The target was an MmcQ/YjbR family DNA-binding protein from Actinomycetota.

Target sequence: MSSDDDVRRLALALPETEERTAYGTPAFYVGKKMFARFHDQPGVLVCWRADLGEREALLQGEPEAFFTTPHYDGHPSVLVRLEAVSTARLGEVLQEAWRARATKRILRDADADADADTDTDTD

Starting nanobody, numbered sequentially along the chain: EVQLVESGGGLVQPGGSLTLSCAASGFTSDDVDMAWYRQAPGKKRELVAYIDDDERTNYMKSVKGRFTISRDNAKNSVYLQMNSLRAEDTAVYYCAAIDWEKDEFYWGQGTLVTVSS

Predicted complex (target, then binder):
Amino acid sequence: MSSDDDVRRLALALPETEERTAYGTPAFYVGKKMFARFHDQPGVLVCWRADLGEREALLQGEPEAFFTTPHYDGHPSVLVRLEAVSTARLGEVLQEAWRARATKRILRDADADADADTDTDTD
Amino acid sequence: EVQLVESGGGLVQPGGSLTLSCAASGFTSDDVDMAWYRQAPGKKRELVAYIDDDERTNYMKSVKGRFTISRDNAKNSVYLQMNSLRAEDTAVYYCAAIDWEKDEFYWGQGTLVTVSS
């Protein structure tokens, strides 16, 4: 079970991510690109989904947690019922959305930090 | 006030090529993604190809390697180059625009592509 606060904590931990209001709705951006936003329906998050086959697999395989509406149907997104996902699963979904929207440079920098010792012993 | 104007559809032989064009206007946002959808008779509308404002692309499996989506942001235009066309590509093709900030989705009127011997 996840909350709006869990979304903020998990999303804002991602590199170069900030929260901004997009037409009255809080949304999360990597650089200039939105990758998630709160839906008007409470407890629902809209997340970007780059791979359309993986989008369909989520919708069919985990329909209690992941869904769509006629407005979003066919688009590269999934809607998430926060009360139906663990915080670990939510973190995975947010990271995947973030990676789909981040520039190649941001991804390279983030992958280098994750793989390398950051204690400055490399040159 | 948002308008999407499609062109380029028509009749083509299997193995042939077509280029679809879509001119977009009326957007007030800079982060507008563009896409091509298609709907064949008796089937649901499906996303064919998607391109964001940084020109990052995604394609449905059956068209990858044959179709190429591109955009010209200076002209607010999006294109779909369709090569190696097959009968199953016959559909009405729709230009679409997605304004994520406004949570708004826009559609053109559609252009018919028929692939037939």

All structures and effects on binding described here came from calculation, not experiment.

The first design made the mutation D103E in the nanobody's CDR3. The aspartate had hydrogen-bonded to target H71 and Y72 and rested against the Y72 ring. Predicted affinity decreased, and the starting design remained the baseline. The glutamate traded those contacts for a salt bridge to target R37, while binder W100 lost its backbone hydrogen bond to that arginine. The extra methylene probably carried the carboxylate beyond the spot where it fitted.

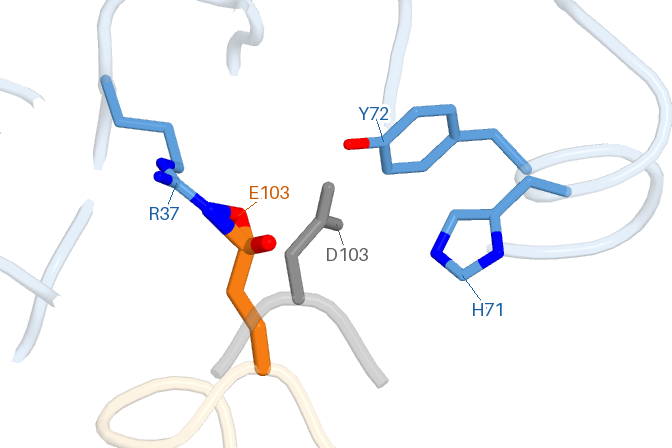
D103E beside target R37, H71 and Y72, with the old side chain in gray, the new one in orange and target residues in blue. Throughout, dashed lines are the polar contacts of just the one model drawn; only those that persist from model to model count as bonds in the text.

In CDR2, Y50K replaced a tyrosine that lay against target W48 and P76. This was predicted to weaken binding and was dropped. Lysine kept only the contact with P76, suggesting that a flexible, charged chain covered this nonpolar patch less well than a ring.

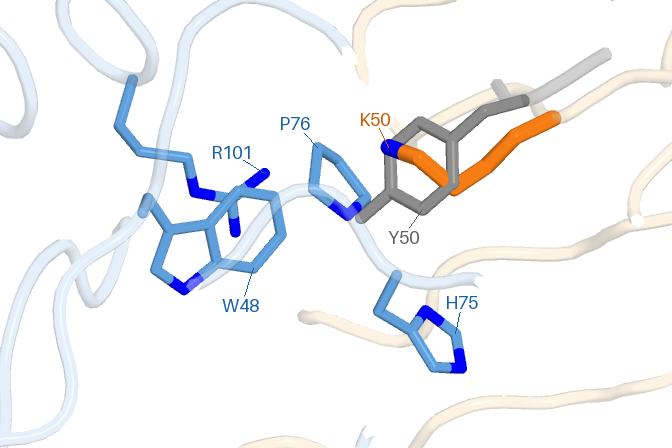
Y50K with target W48, H75, P76 and R101.

The next design paired D52G in CDR2 with W100L in CDR3. The aspartate had formed salt bridges with target K33 and R101, and the tryptophan had touched target M34, W48, P76 and S77 while its backbone bonded to R37. The pair was expected to hurt, so the baseline stood. Glycine made no lasting contact, and leucine reached only W48. Lost charge pairing, reduced burial or both could have been responsible.

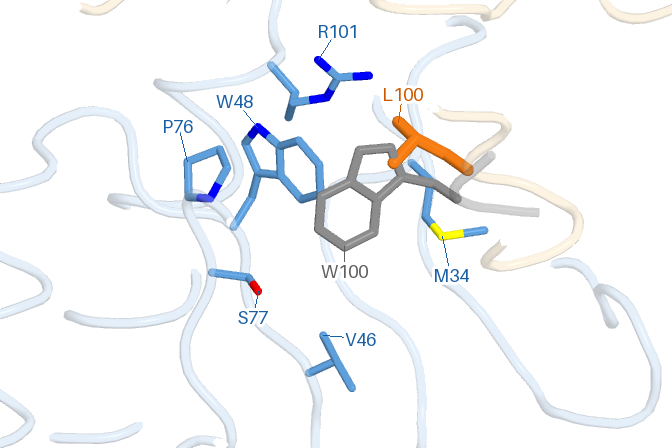
W100L among target M34, V46, W48, P76, S77 and R101.

I98M and D103Y both changed CDR3, where the isoleucine had touched target H75 and the aspartate had bonded to target H71 and Y72. The combination was predicted to be damaging and was set aside. Methionine shifted to target P76. Tyrosine lay against target M34, R37 and Y72 and bonded to Y72, but the bonds to H71 disappeared, as did the one between binder W100 and target R37. The added packing apparently did not repay those losses.

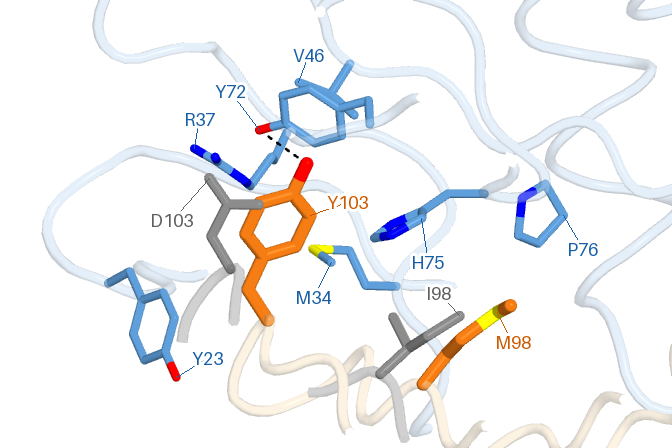
D103Y and I98M near target M34, R37, Y72, H75 and P76.

D31A in CDR1 and R56A in CDR2 came together. The aspartate had paired with target K33 and R101, while the arginine had leaned on R101 and bonded to the target backbone at A100 and A102. The mutations were predicted to be tolerated, with no gain to displace the baseline. Neither alanine held a steady contact. Perhaps the original polar interactions were worth little more than the interactions with water that they replaced.

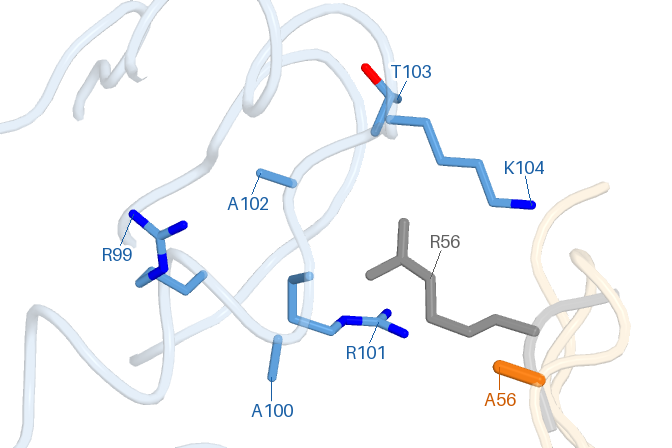
R56A alongside the target stretch from R99 to K104.

D31T changed only the CDR1 aspartate that paired with target K33 and R101. Predicted affinity was essentially unchanged, and the baseline was kept. Threonine found no stable partner, which again suggested that the salt bridges from this position were dispensable.

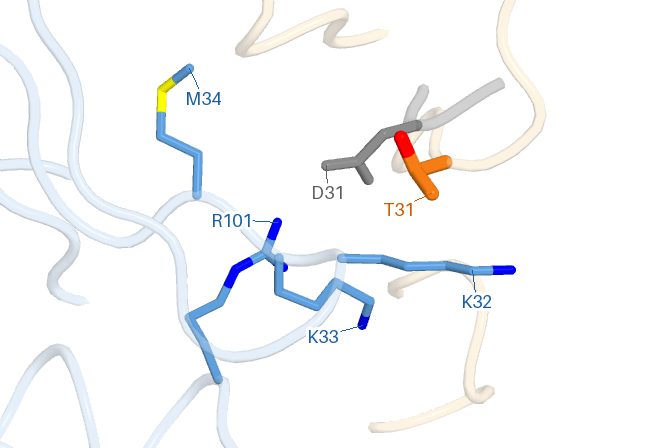
D31T with target K32, K33, M34 and R101.

Back in CDR3, I98W and K102R replaced residues that touched target H75 and Y23, respectively. Predicted affinity increased, and this design became the baseline. Tryptophan spread across target W48, H75 and P76, while arginine stayed against Y23 and added a hydrogen bond to it. Broader packing and the new bond were both plausible contributors, but their effects could not be separated.

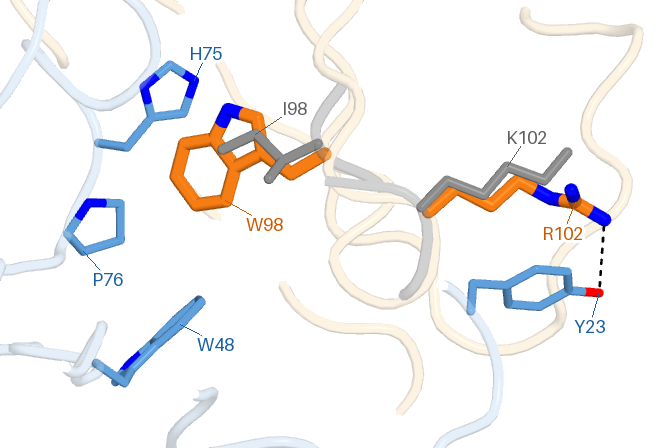
I98W and K102R with target Y23, W48, H75 and P76.

R102F then exchanged that arginine, which both touched and bonded to target Y23, for an aromatic ring. The mutation was expected to hurt, so arginine stayed. Phenylalanine still met Y23 but could not hydrogen-bond to it, and neighboring binder E101 lost its contacts with target Y23, Y29 and R37. A long, basic side chain may have helped to position this part of the loop.

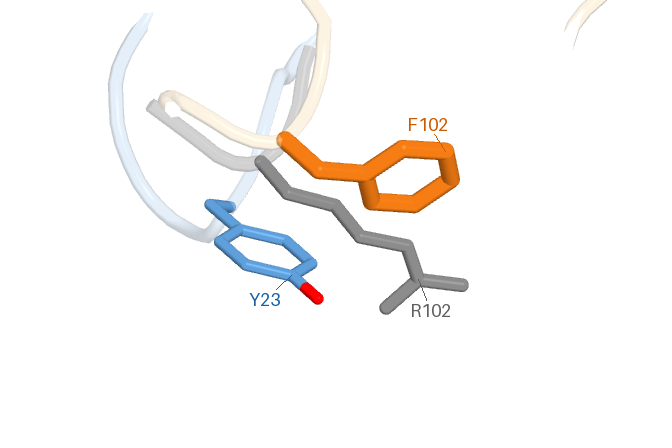
R102F next to target Y23.

Another design combined D33V in CDR1 with F105W in CDR3. The aspartate had formed a salt bridge with target R101, and the phenylalanine had nestled among target H71, Y72 and H75. Binding was predicted to weaken, and neither mutation was kept. Valine touched target W48, tryptophan retained only H75, and binder framework residue Y37 stopped packing against target G74. The larger ring may have fitted poorly, although the lost salt bridge could also have mattered.

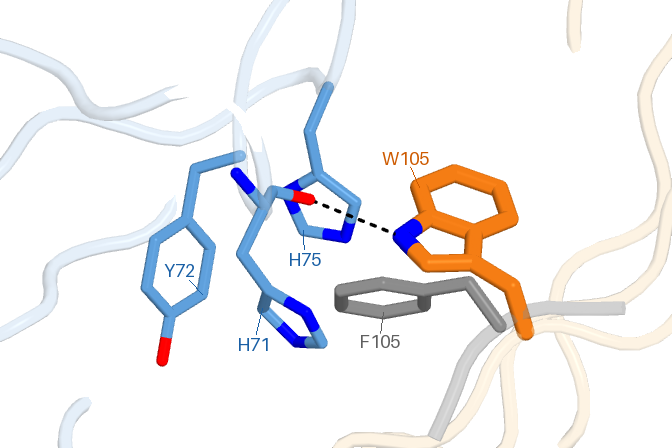
F105W with target H71, Y72 and H75.

D52S was combined with D103E. In the baseline, binder D52 paired with target K33, and binder D103 bonded to and rested against target H71 and Y72. Predicted affinity decreased sharply, leaving the baseline in place. The complex could not be modelled reliably, so no new contacts could be read. D103E had already been unfavorable alone in the starting design, and removing a CDR2 charge may have compounded the damage.

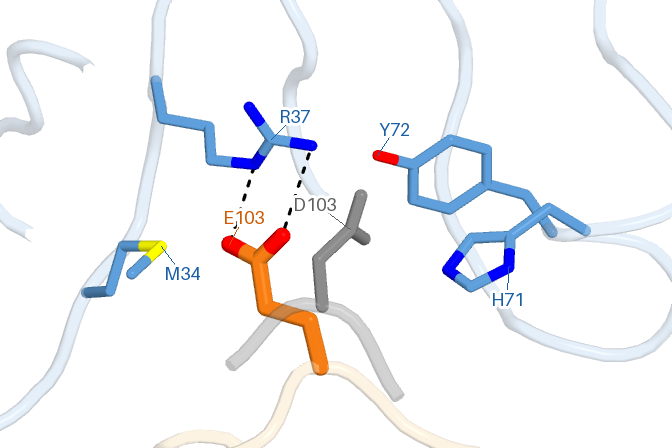
D103E with target M34, R37, H71 and Y72.

W100M altered only the CDR3 tryptophan, which now lay against target W48, P76 and S77 and bonded through its backbone to R37. This was predicted to be severely damaging and was discarded. Methionine touched target W48 and H75 but lost the R37 bond. Binder W98 also parted from target W48, and binder E101 lost its bond to target Y29. The broad, rigid indole probably both filled this site and braced the surrounding loop, consistent with the earlier leucine design.

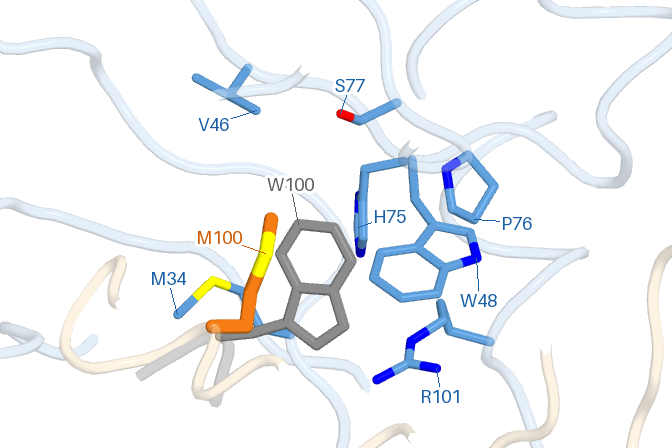
W100M among target M34, W48, H75, P76 and S77.

D33I and F105N revisited the aspartate that paired with target R101 and the phenylalanine that sat among target H71, Y72 and H75. Together they were predicted to be advantageous, and both entered the baseline. Isoleucine rested on target W48, and asparagine hydrogen-bonded to H75 and the backbone of H71. Binder Y37 moved its bond from the target backbone at G74 to D73, while binder Y50 and W98 left W48. A small amide plausibly suited the polar groups of this target loop. Since valine had also reached W48 in an unfavorable design, that contact alone did not guarantee a gain.

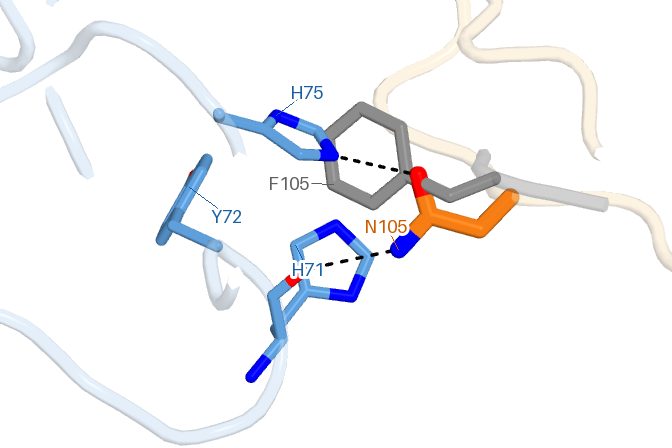
F105N with target H71, Y72 and H75.

W98L came with the reversion N105F. The tryptophan had covered target G74, H75 and P76, and the asparagine had bonded to target H71 and H75. Predicted affinity decreased, so the baseline held. Leucine touched only H75, and phenylalanine recovered its earlier packing at the expense of the hydrogen bonds. Binder W100 also lost its bond to target R37. The result fitted a preference for asparagine, though reduced coverage at binder position 98 could equally have explained it.

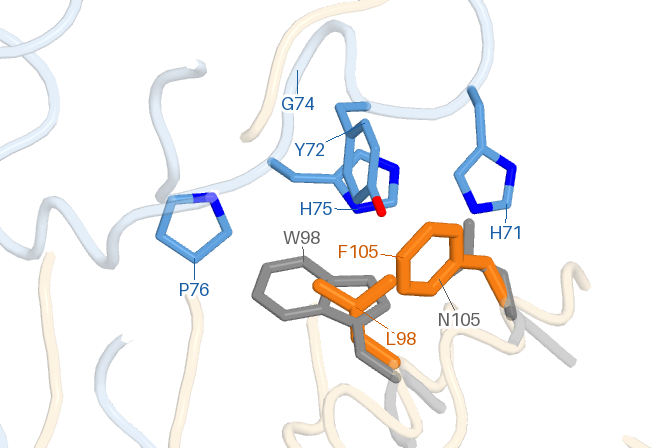
N105F and W98L with target H71, Y72, G74, H75 and P76.

In CDR2, N58D placed a negative charge where asparagine had touched target D51. The mutation was predicted to strengthen binding and was carried forward. The aspartate lay against target L52 and hydrogen-bonded to its backbone, binder Y50 gained a bond to the backbone of target A50, and binder R56 no longer held its charge close to that of target R101. A carboxylate is a good acceptor for a backbone NH, and these gains apparently outweighed repulsion from nearby D51.

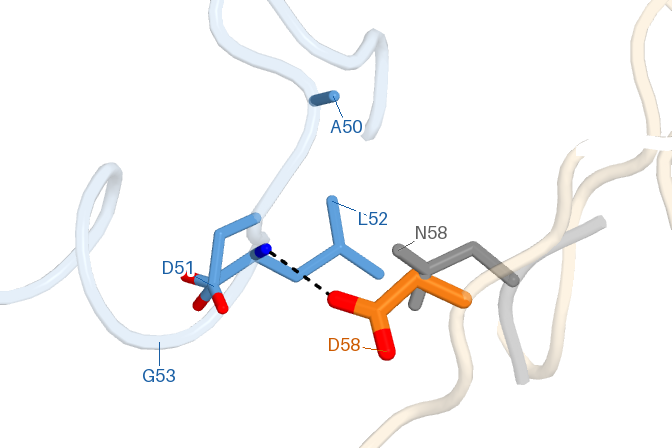
N58D beside target A50, D51, L52 and G53.

W98M and E101P returned to CDR3. The tryptophan had covered target G74, H75 and P76 and bonded to H75. The glutamate had touched target Y23, Y29 and M34, bonding to Y29 and, through its backbone, to R37. The pair was predicted to be tolerated but did not replace the baseline. Methionine still reached H75 and P76, and proline kept the Y23 contact and the R37 bond. These surviving interactions may have been the ones that mattered most.

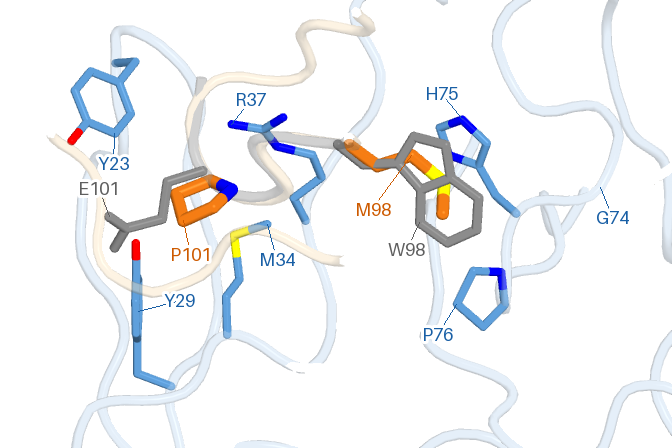
E101P and W98M with target Y23, Y29, M34, R37, G74, H75 and P76.

Y50I replaced the CDR2 tyrosine, which by then lay against target A50, L52 and P76 and bonded to the A50 backbone. The mutation was predicted to weaken binding greatly and was rejected. Isoleucine kept L52 and P76 but lost all contact with A50. As with lysine earlier, the replacement probably lacked the reach and flat surface of the phenol ring, and here the hydrogen bond was lost too.

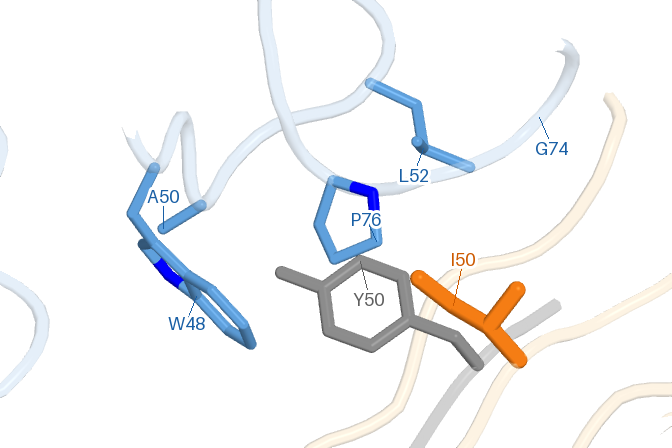
Y50I with target W48, A50, L52, G74 and P76.

The best design overall carried D33I, N58D, I98W, K102R and F105N. Its predicted binding was far stronger than that of the starting nanobody, and its interface was modelled with confidence.

Final sequence: EVQLVESGGGLVQPGGSLTLSCAASGFTSDDVIMAWYRQAPGKKRELVAYIDDDERTDYMKSVKGRFTISRDNAKNSVYLQMNSLRAEDTAVYYCAAWDWERDENYWGQGTLVTVSS

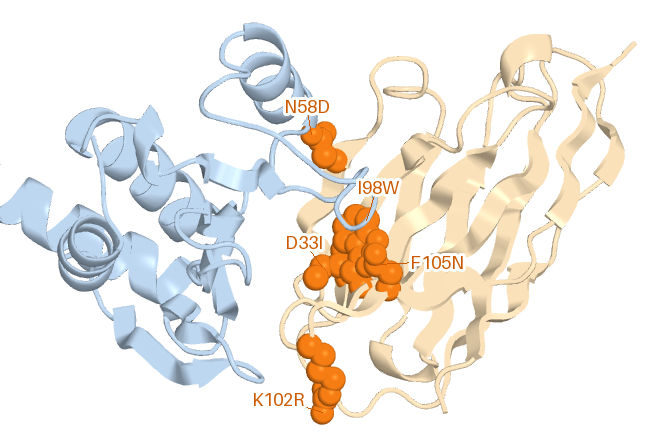
The final complex, with the target in pale blue, the binder in pale orange and side chains that differ from the start as orange spheres.

Taken together, the predictions favored a binder anchored by aromatic side chains: tryptophan at 100 against target M34, W48 and S77, and tyrosine at 50 against target A50, L52 and P76. They also favored short hydrogen-bonding residues, with aspartate at 103 for target H71 and Y72 and aspartate at 58 for the backbone of target L52. Arginine at 102 suited target Y23 better than phenylalanine did. Asparagine at 105, isoleucine at 33 and a residue at 98 large enough to span target H75 and P76 were supported only by paired mutations.

Binder positions 31, 56 and 101 appeared more forgiving, whereas binder D52 was best retained, since both paired designs that removed it lost predicted affinity. The predictions argued against replacing the aromatic anchors with aliphatic chains, lengthening the side chain at 103, and trading hydrogen bonds for bulky rings at 102 or, less certainly, 105.